Target, an NR LBD domain-containing protein from Caenorhabditis: MYTAVEFLINLDFMEELELEEKMLLLKNFAAKATLLFSSLRTSRAKSDRLTTPGGHEIVPDFLSTIFNVSLGFLRRIRSLLVNKLNELNITNEEFLLVTVILYCDTGAGALSEYAKDLITSRRTSYTSALFQYCQLTYQQTGLTRFTDLLSLCHVVNRNIEDIQALTTIVKMNMKISECKKLFEDII

Starting minibinder, 65 residues: GEKELNKAILAFIRIMLDIYKGFMDMAANIILSKRSSPSMRELAREILKIYGEGEKRLKKLEAEV

Folding the sequences together gives this model.
């Protein structure tokens, strides 16, 4: 995870962003990075647990009784992206290209119009690079592979929405405002 | 109950602490590397500042639970 994040913050367009905008982009990506790399690790290990790099379980079953949410909901959060990665049998190069596309997200909060235009242009370039990779690697099935890999972006965003819904439920049960603010700053 | 809620809160705090430590370790390595540009070192110092402040707050909350 953190080697990949270091690669992303070294992308050439990052030099054209203000420091505050670099931090907005990084903060917006932190939760996606955790989900992406946790899910890839789970997929490669043929596991059913999502863990942080330090081995902490992200969505344990005991949250169901504490927050009155269904086990089915928690299990969907754990399996949605993992199942898609398994179906794709994703390669490391494909995963990195999709990760770069997901990093280039204009929804990172108070970005300037210049920053939004720059990020959009770079996302388009990385999307084109993924298409070229698929055409060279898979030939006649390259377009199908490309659309399948792009559908992964939608699955990631859907999984993040579900995690955000769970996080909102957790925050509603917290009586310490400082704790709530810290969770907002991370995710 | 309250005991079980505190267990869930501790689990989320520990997830955050693990993630924060990873970002801080990454930023420290960038600052120490001879290959890092001045702008990369500037970004890494900001990462250390923000996540360092967050780590202190998270450890305080962990002790209070």
């Amino acid at each position: 995870m953190y080697t990949a994040v270091e690669f992303l913050i070294n992308l050439d367009f990052m030099e054209e962003l203000e420091l505050e905008e670099k931090m907005l982009l990084l903060k917006n990506f932190a939760a996606k990075a955790t989900l992406l790399f946790s899910s890839l690790r789970t997929s490669r290990a043929k596991s059913d647990r999502l863990t942080t790099p330090g081995g902490h379980e992200i969505v344990p079953d005991f949250l169901s009784t504490i927050f009155n949410v269904s086990l089915g909901f928690l299990r969907r959060i754990r399996s949605l992206l993992v199942n898609k990665l398994n179906e794709l049998n994703i390669t490391n190069e494909e995963f990195l290209l999709v990760t770069v596309i997901l990093y280039c997200d204009t929804g990172a909060g108070a970005l300037s119009e210049y920053a939004k235009d720059l990020i959009t242009s770079r996302r388009t370039s990385y999307t084109s690079a993924l298409f070229q990779y698929c055409q060279l690697t898979y030939q006649q099935t390259g377009l199908t592979r490309f659309t399948d890999l792009l559908s992964l972006c939608h699955v990631v965003n859907r999984n993040i929405e579900d995690i955000q819904a769970l996080t909102t439920i957790v925050k509603m049960n917290m009586k310490i405002s400082e704790c709530k603010k810290l969770f907002e700053d991370i995710i | 109950g309250e005991k079980e809620l505190n267990k869930a809160i501790l689990a989320f705090i520990r997830i955050m602490l693990d993630i924060y430590k990873g970002f801080m370790d990454m930023a420290a390595n960038i600052i120490l590397s001879k290959r890092s540009s001045p702008s990369m070192r500037e970004l890494a110092r900001e990462i250390l500042k923000i996540y360092g402040e967050g780590e202190k707050r998270l450890k305080k909350l962990e002790a209070e639970v």

The site was a largely helical, hydrophobic surface. Binder helix 1 ran from target F62, I66 and F67, past F183 and I186, to Y2 and V5, while helix 2 covered target L19, M23 and L182. All structures and outcomes described here came from computation, not measurement. Edits refer to binder residues, and each round was compared with the baseline, the best design up to that point.

In round 1, G22N/S39N/E42K produced a large loss in predicted binding. Binder G22 had grazed target Y2, S39 had hydrogen-bonded to target E15, and E42 had rested on target L19. The variant could not be placed reliably, and no single edit could be blamed.

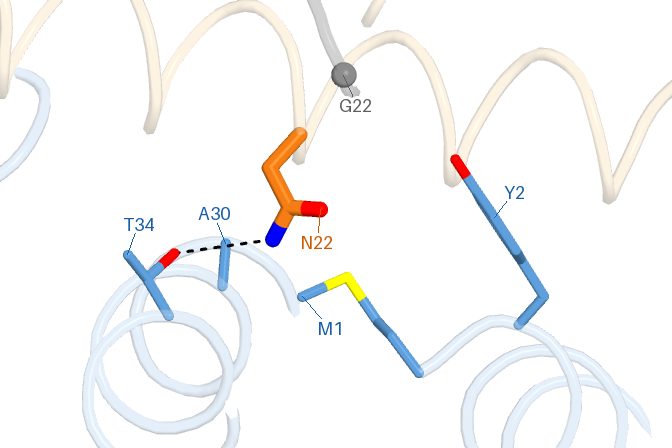
G22N near target M1, Y2, A30 and T34, with the old side chain gray, the new one orange and target residues blue. Only one of the repeated predictions is pictured each time, with dashes for its possible hydrogen bonds; only those that persist from model to model count as bonds in the text.

In round 2, the predicted affinity of A8S came out far behind the baseline. Serine kept alanine's contacts with target I66 and F67 and also reached F62. A hydroxyl was probably costly to bury in this nonpolar patch.

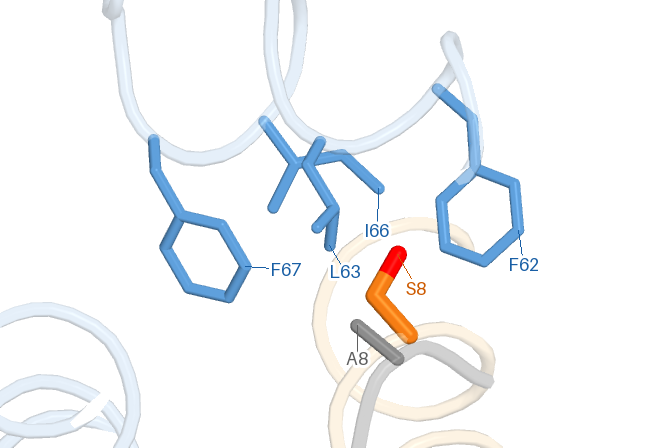
A8S beside target F62, L63, I66 and F67.

In round 3, I15R was modelled as strongly affinity-reducing. Isoleucine had lain against target T52 and I58, whereas the variant had no dependable binding mode. A long, charged side chain may have been unable to replace that compact hydrophobic contact.

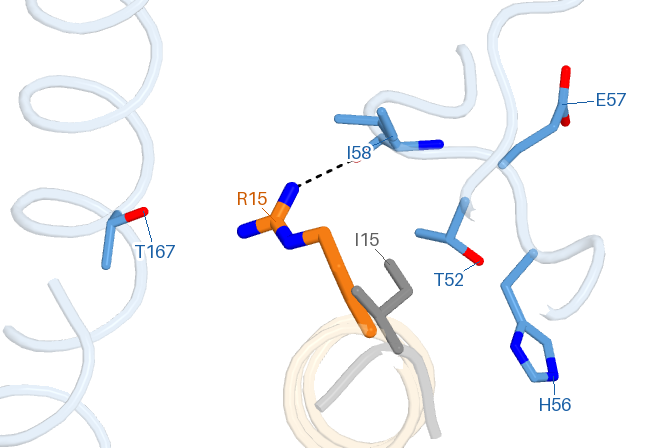
I15R with target T52, H56, E57 and I58.

In round 4, G54Y produced a gain in predicted binding and was carried forward. Glycine had scarcely reached target L182. Tyrosine packed against target D185 and I186 and hydrogen-bonded to K27 and the D185 backbone, while binder R57 gained a salt bridge to target D185. The ring apparently filled vacant space where both packing and polar partners were available.

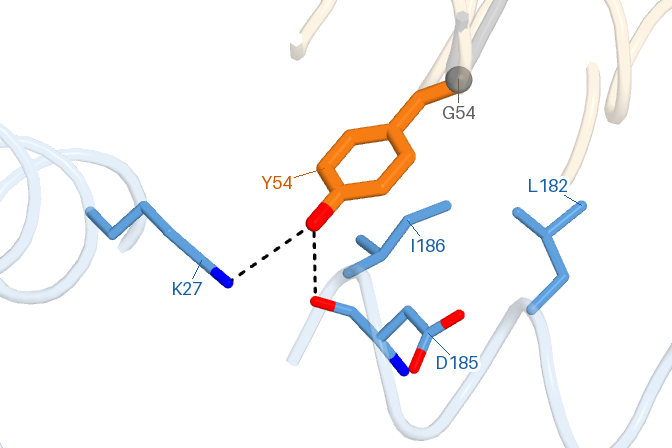
G54Y with target K27, L182, D185 and I186.

In round 5, E46L fell far behind the new baseline in computed affinity. Glutamate had contacted target L19 and M23, and the variant yielded no trustworthy complex. Those nonpolar neighbours might have suited leucine, so the contacts did not explain the result.

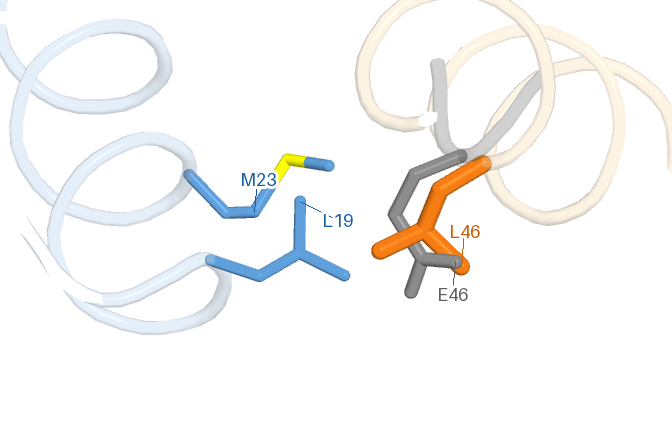
E46L beside target L19 and M23.

In round 6, M26E was predicted to be roughly affinity-neutral and was not kept. The side chain stayed on target V5 but exchanged E6 for T3. Elsewhere, the binder lost contacts with target Y2 while its F12 regained target V170, changes that may have offset each other.

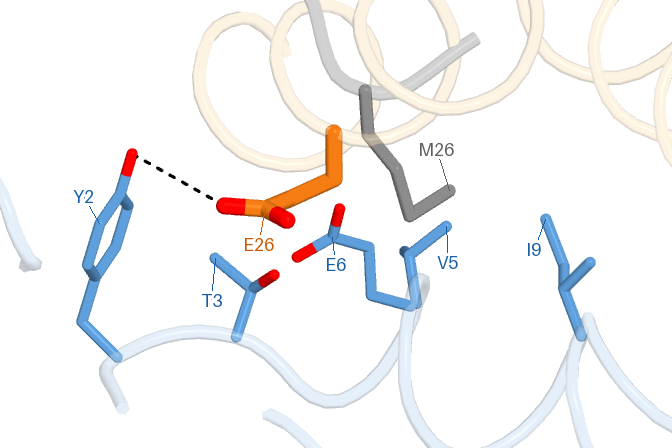
M26E near target Y2, T3, V5 and E6.

In round 7, F23L/R57Q/E64A caused a large drop in predicted binding. The binder shifted, and L23 met target L26 and A30 without phenylalanine's reach to Y2 and V5. Binder Q57 lacked the salt bridge to target D185, and position 64 had no stable contact either way. The lost ring and lost charge were both plausible causes, but neither was tested alone.

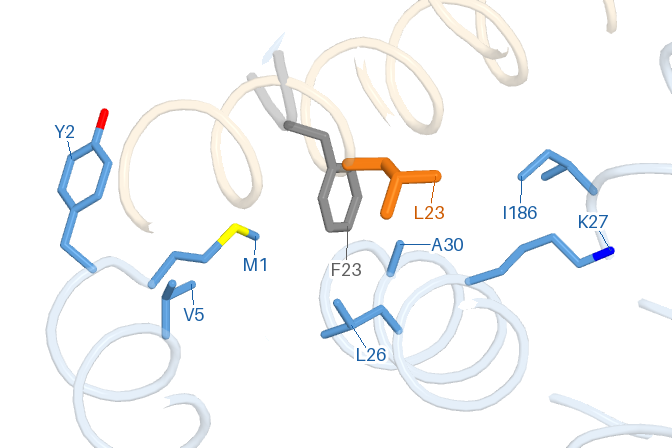
F23L among target Y2, V5, L26 and A30.

In round 8, the expected affinity of F12V came out behind the baseline. Phenylalanine had touched target F183 and I187, whereas valine reached only F183, suggesting that it was too small for this hydrophobic space.

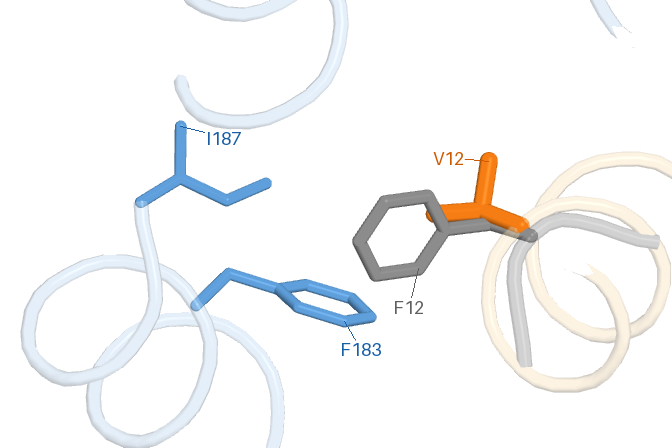
F12V with target F183 and I187.

In round 9, Y51W was about neutral for modelled affinity and was set aside. Tyrosine had only brushed the target, while tryptophan settled against target M23, L26 and K27. Binder Y54, however, lost its hydrogen bond to target K27, perhaps cancelling the benefit.

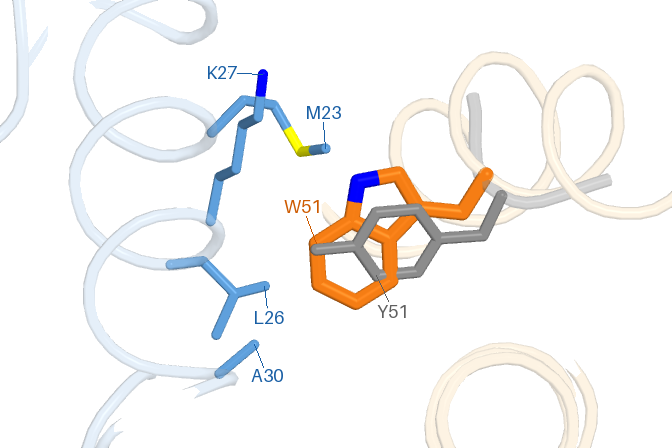
Y51W near target M23, L26, K27 and A30.

In round 10, I47W/I50V produced a large loss in computed binding. Both positions still touched target M23, and position 47 kept target L26, but helix 1 lost contacts with target Y2, F62 and I186. Altered bulk on helix 2 may have changed how helix 1 was seated.

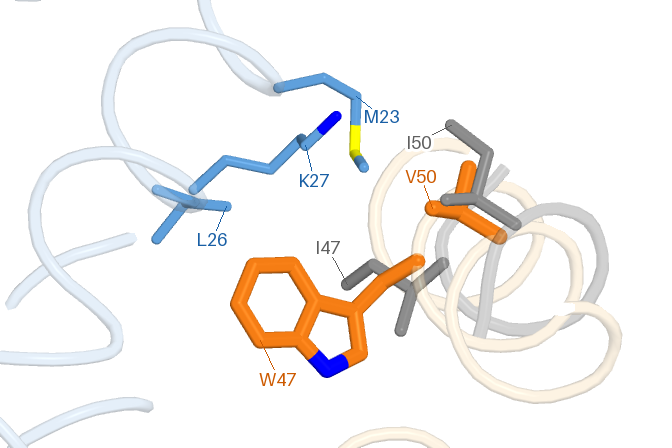
I47W/I50V with target M23, L26 and K27.

In round 11, M26R/E46V trailed the baseline by a wide margin in predicted affinity. Binder M26 had lain on target V5 and E6, and binder E46 on target L19 and M23. No reliable arrangement emerged for the variant. This echoed the earlier nonpolar replacement of E46, although arginine could also have contributed.

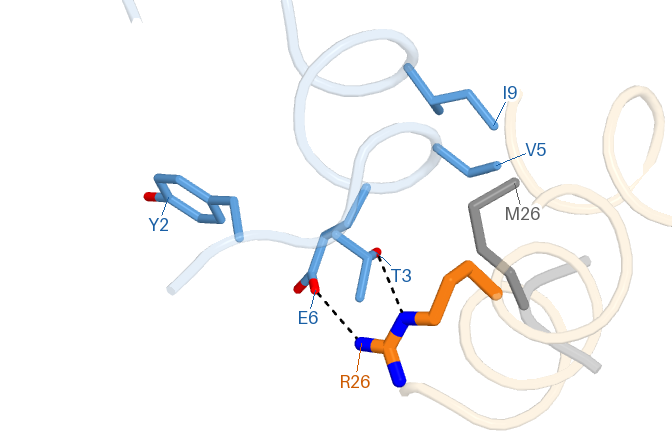
M26R near target Y2, V5, E6 and I9.

In round 12, K7W/L43W was computed to be strongly affinity-reducing. Binder K7 had leaned on target F62, and L43 had nestled among target I9, L19, K22 and M23. Tryptophan may have overfilled the latter site, but the variant's placement was uncertain and the edits were not separated.

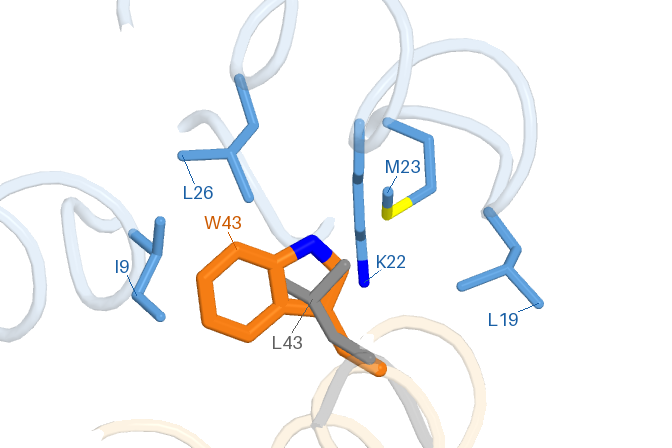
L43W, laid onto the earlier design's pose, with target I9, L19, K22, M23 and L26.

In round 13, I13T/M26E/E42K improved predicted binding, and all three edits joined G54Y in the baseline. Binder T13 touched target F183, where isoleucine had made no lasting contact, and K42 retained target L19. Binder E26 added target I9 to V5 and E6, despite sitting close to the like charge of E6. Since M26E alone had been neutral, the gain probably required at least one of the other edits.

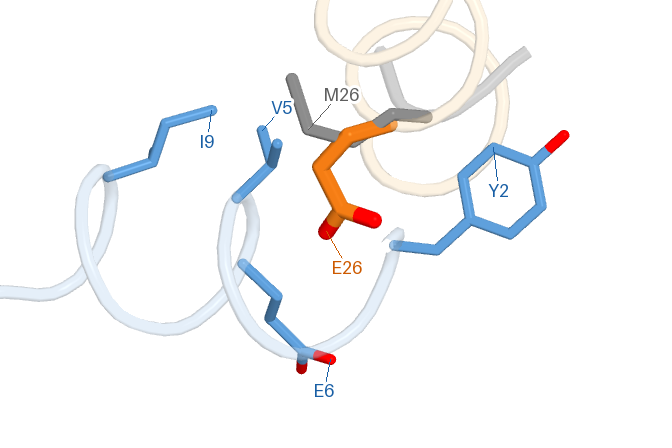
M26E beside target Y2, V5, E6 and I9.

In round 14, the modelled affinity of L17K/D25E/Y51F came out far behind. Binder position 17 lost target I186 and position 25 lost target Y2, although F51 engaged target M23 and K27 more closely. Trading a hydrophobic contact for a charge at 17 was a plausible, unisolated cause.

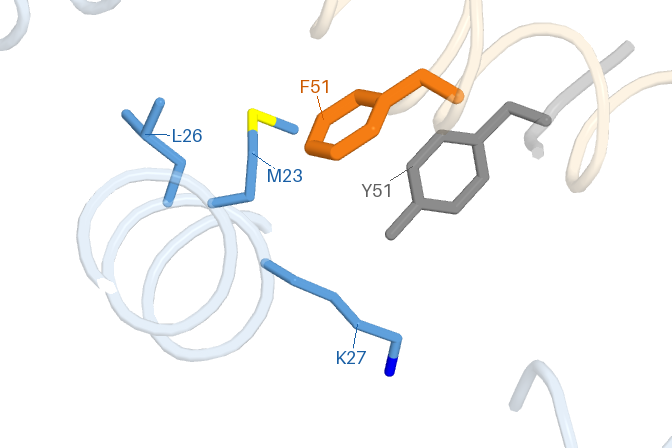
Y51F with target M23, L26 and K27.

In round 15, K56E/L61E was predicted to be affinity-enhancing and was kept. Position 56 had no consistent target contact before or after, and position 61 retained target C179 but left E178. Elsewhere, binder E2 formed a salt bridge with target K175, and binder M16 moved from target F183 to I163 and T167. The local contacts did not explain the gain, which may have been indirect.

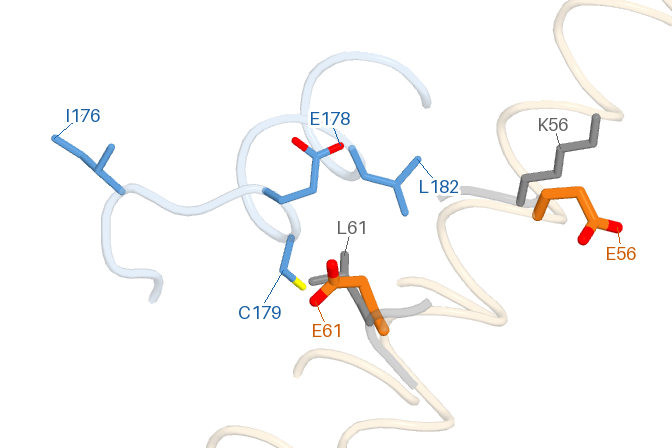
K56E/L61E with target I176, E178, C179 and L182.

The best design overall carried I13T/M26E/E42K/G54Y/K56E/L61E. Its interface was confidently modelled, and its predicted binding was far better than that of the starting design.

Final binder: GEKELNKAILAFTRIMLDIYKGFMDEAANIILSKRSSPSMRKLAREILKIYGEYEERLKKEEAEV

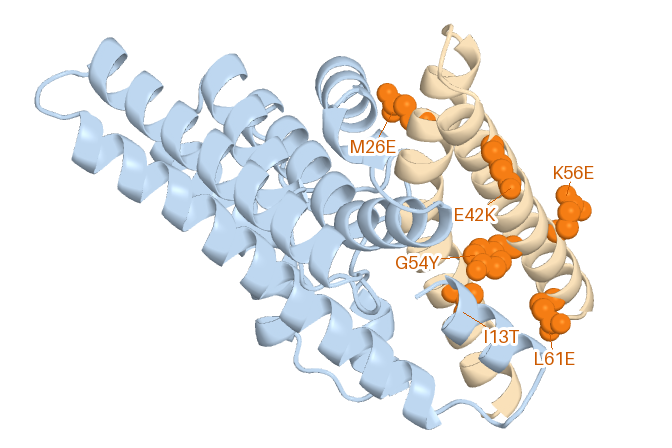
The final complex, with the target pale blue, the binder pale orange and side chains that differ from the start as orange spheres.

The predictions favored a hydrophobic face on binder helix 1: a small, nonpolar A8 against target I66 and F67, a large aromatic F12 near target F183, and an aliphatic I15 on target I58. Combined edits gave weaker support for keeping binder L17 and F23. On helix 2, they favored tyrosine at 54 against target D185 and I186 and, less certainly, aliphatic L43, I47 and I50 around target M23 and the salt bridge from R57 to target D185.

Added charge was accommodated as glutamate at binder positions 26 and 61, and charge reversals at 42 and 56 appeared in improved combinations. The predictions argued against a hydroxyl at 8, a small side chain at 12, arginine at 15 and a nonpolar replacement for E46. Extra bulk helped at 54, where glycine had apparently left room, but tryptophan brought no net benefit at 51 and accompanied large predicted losses at the already packed positions 43 and 47.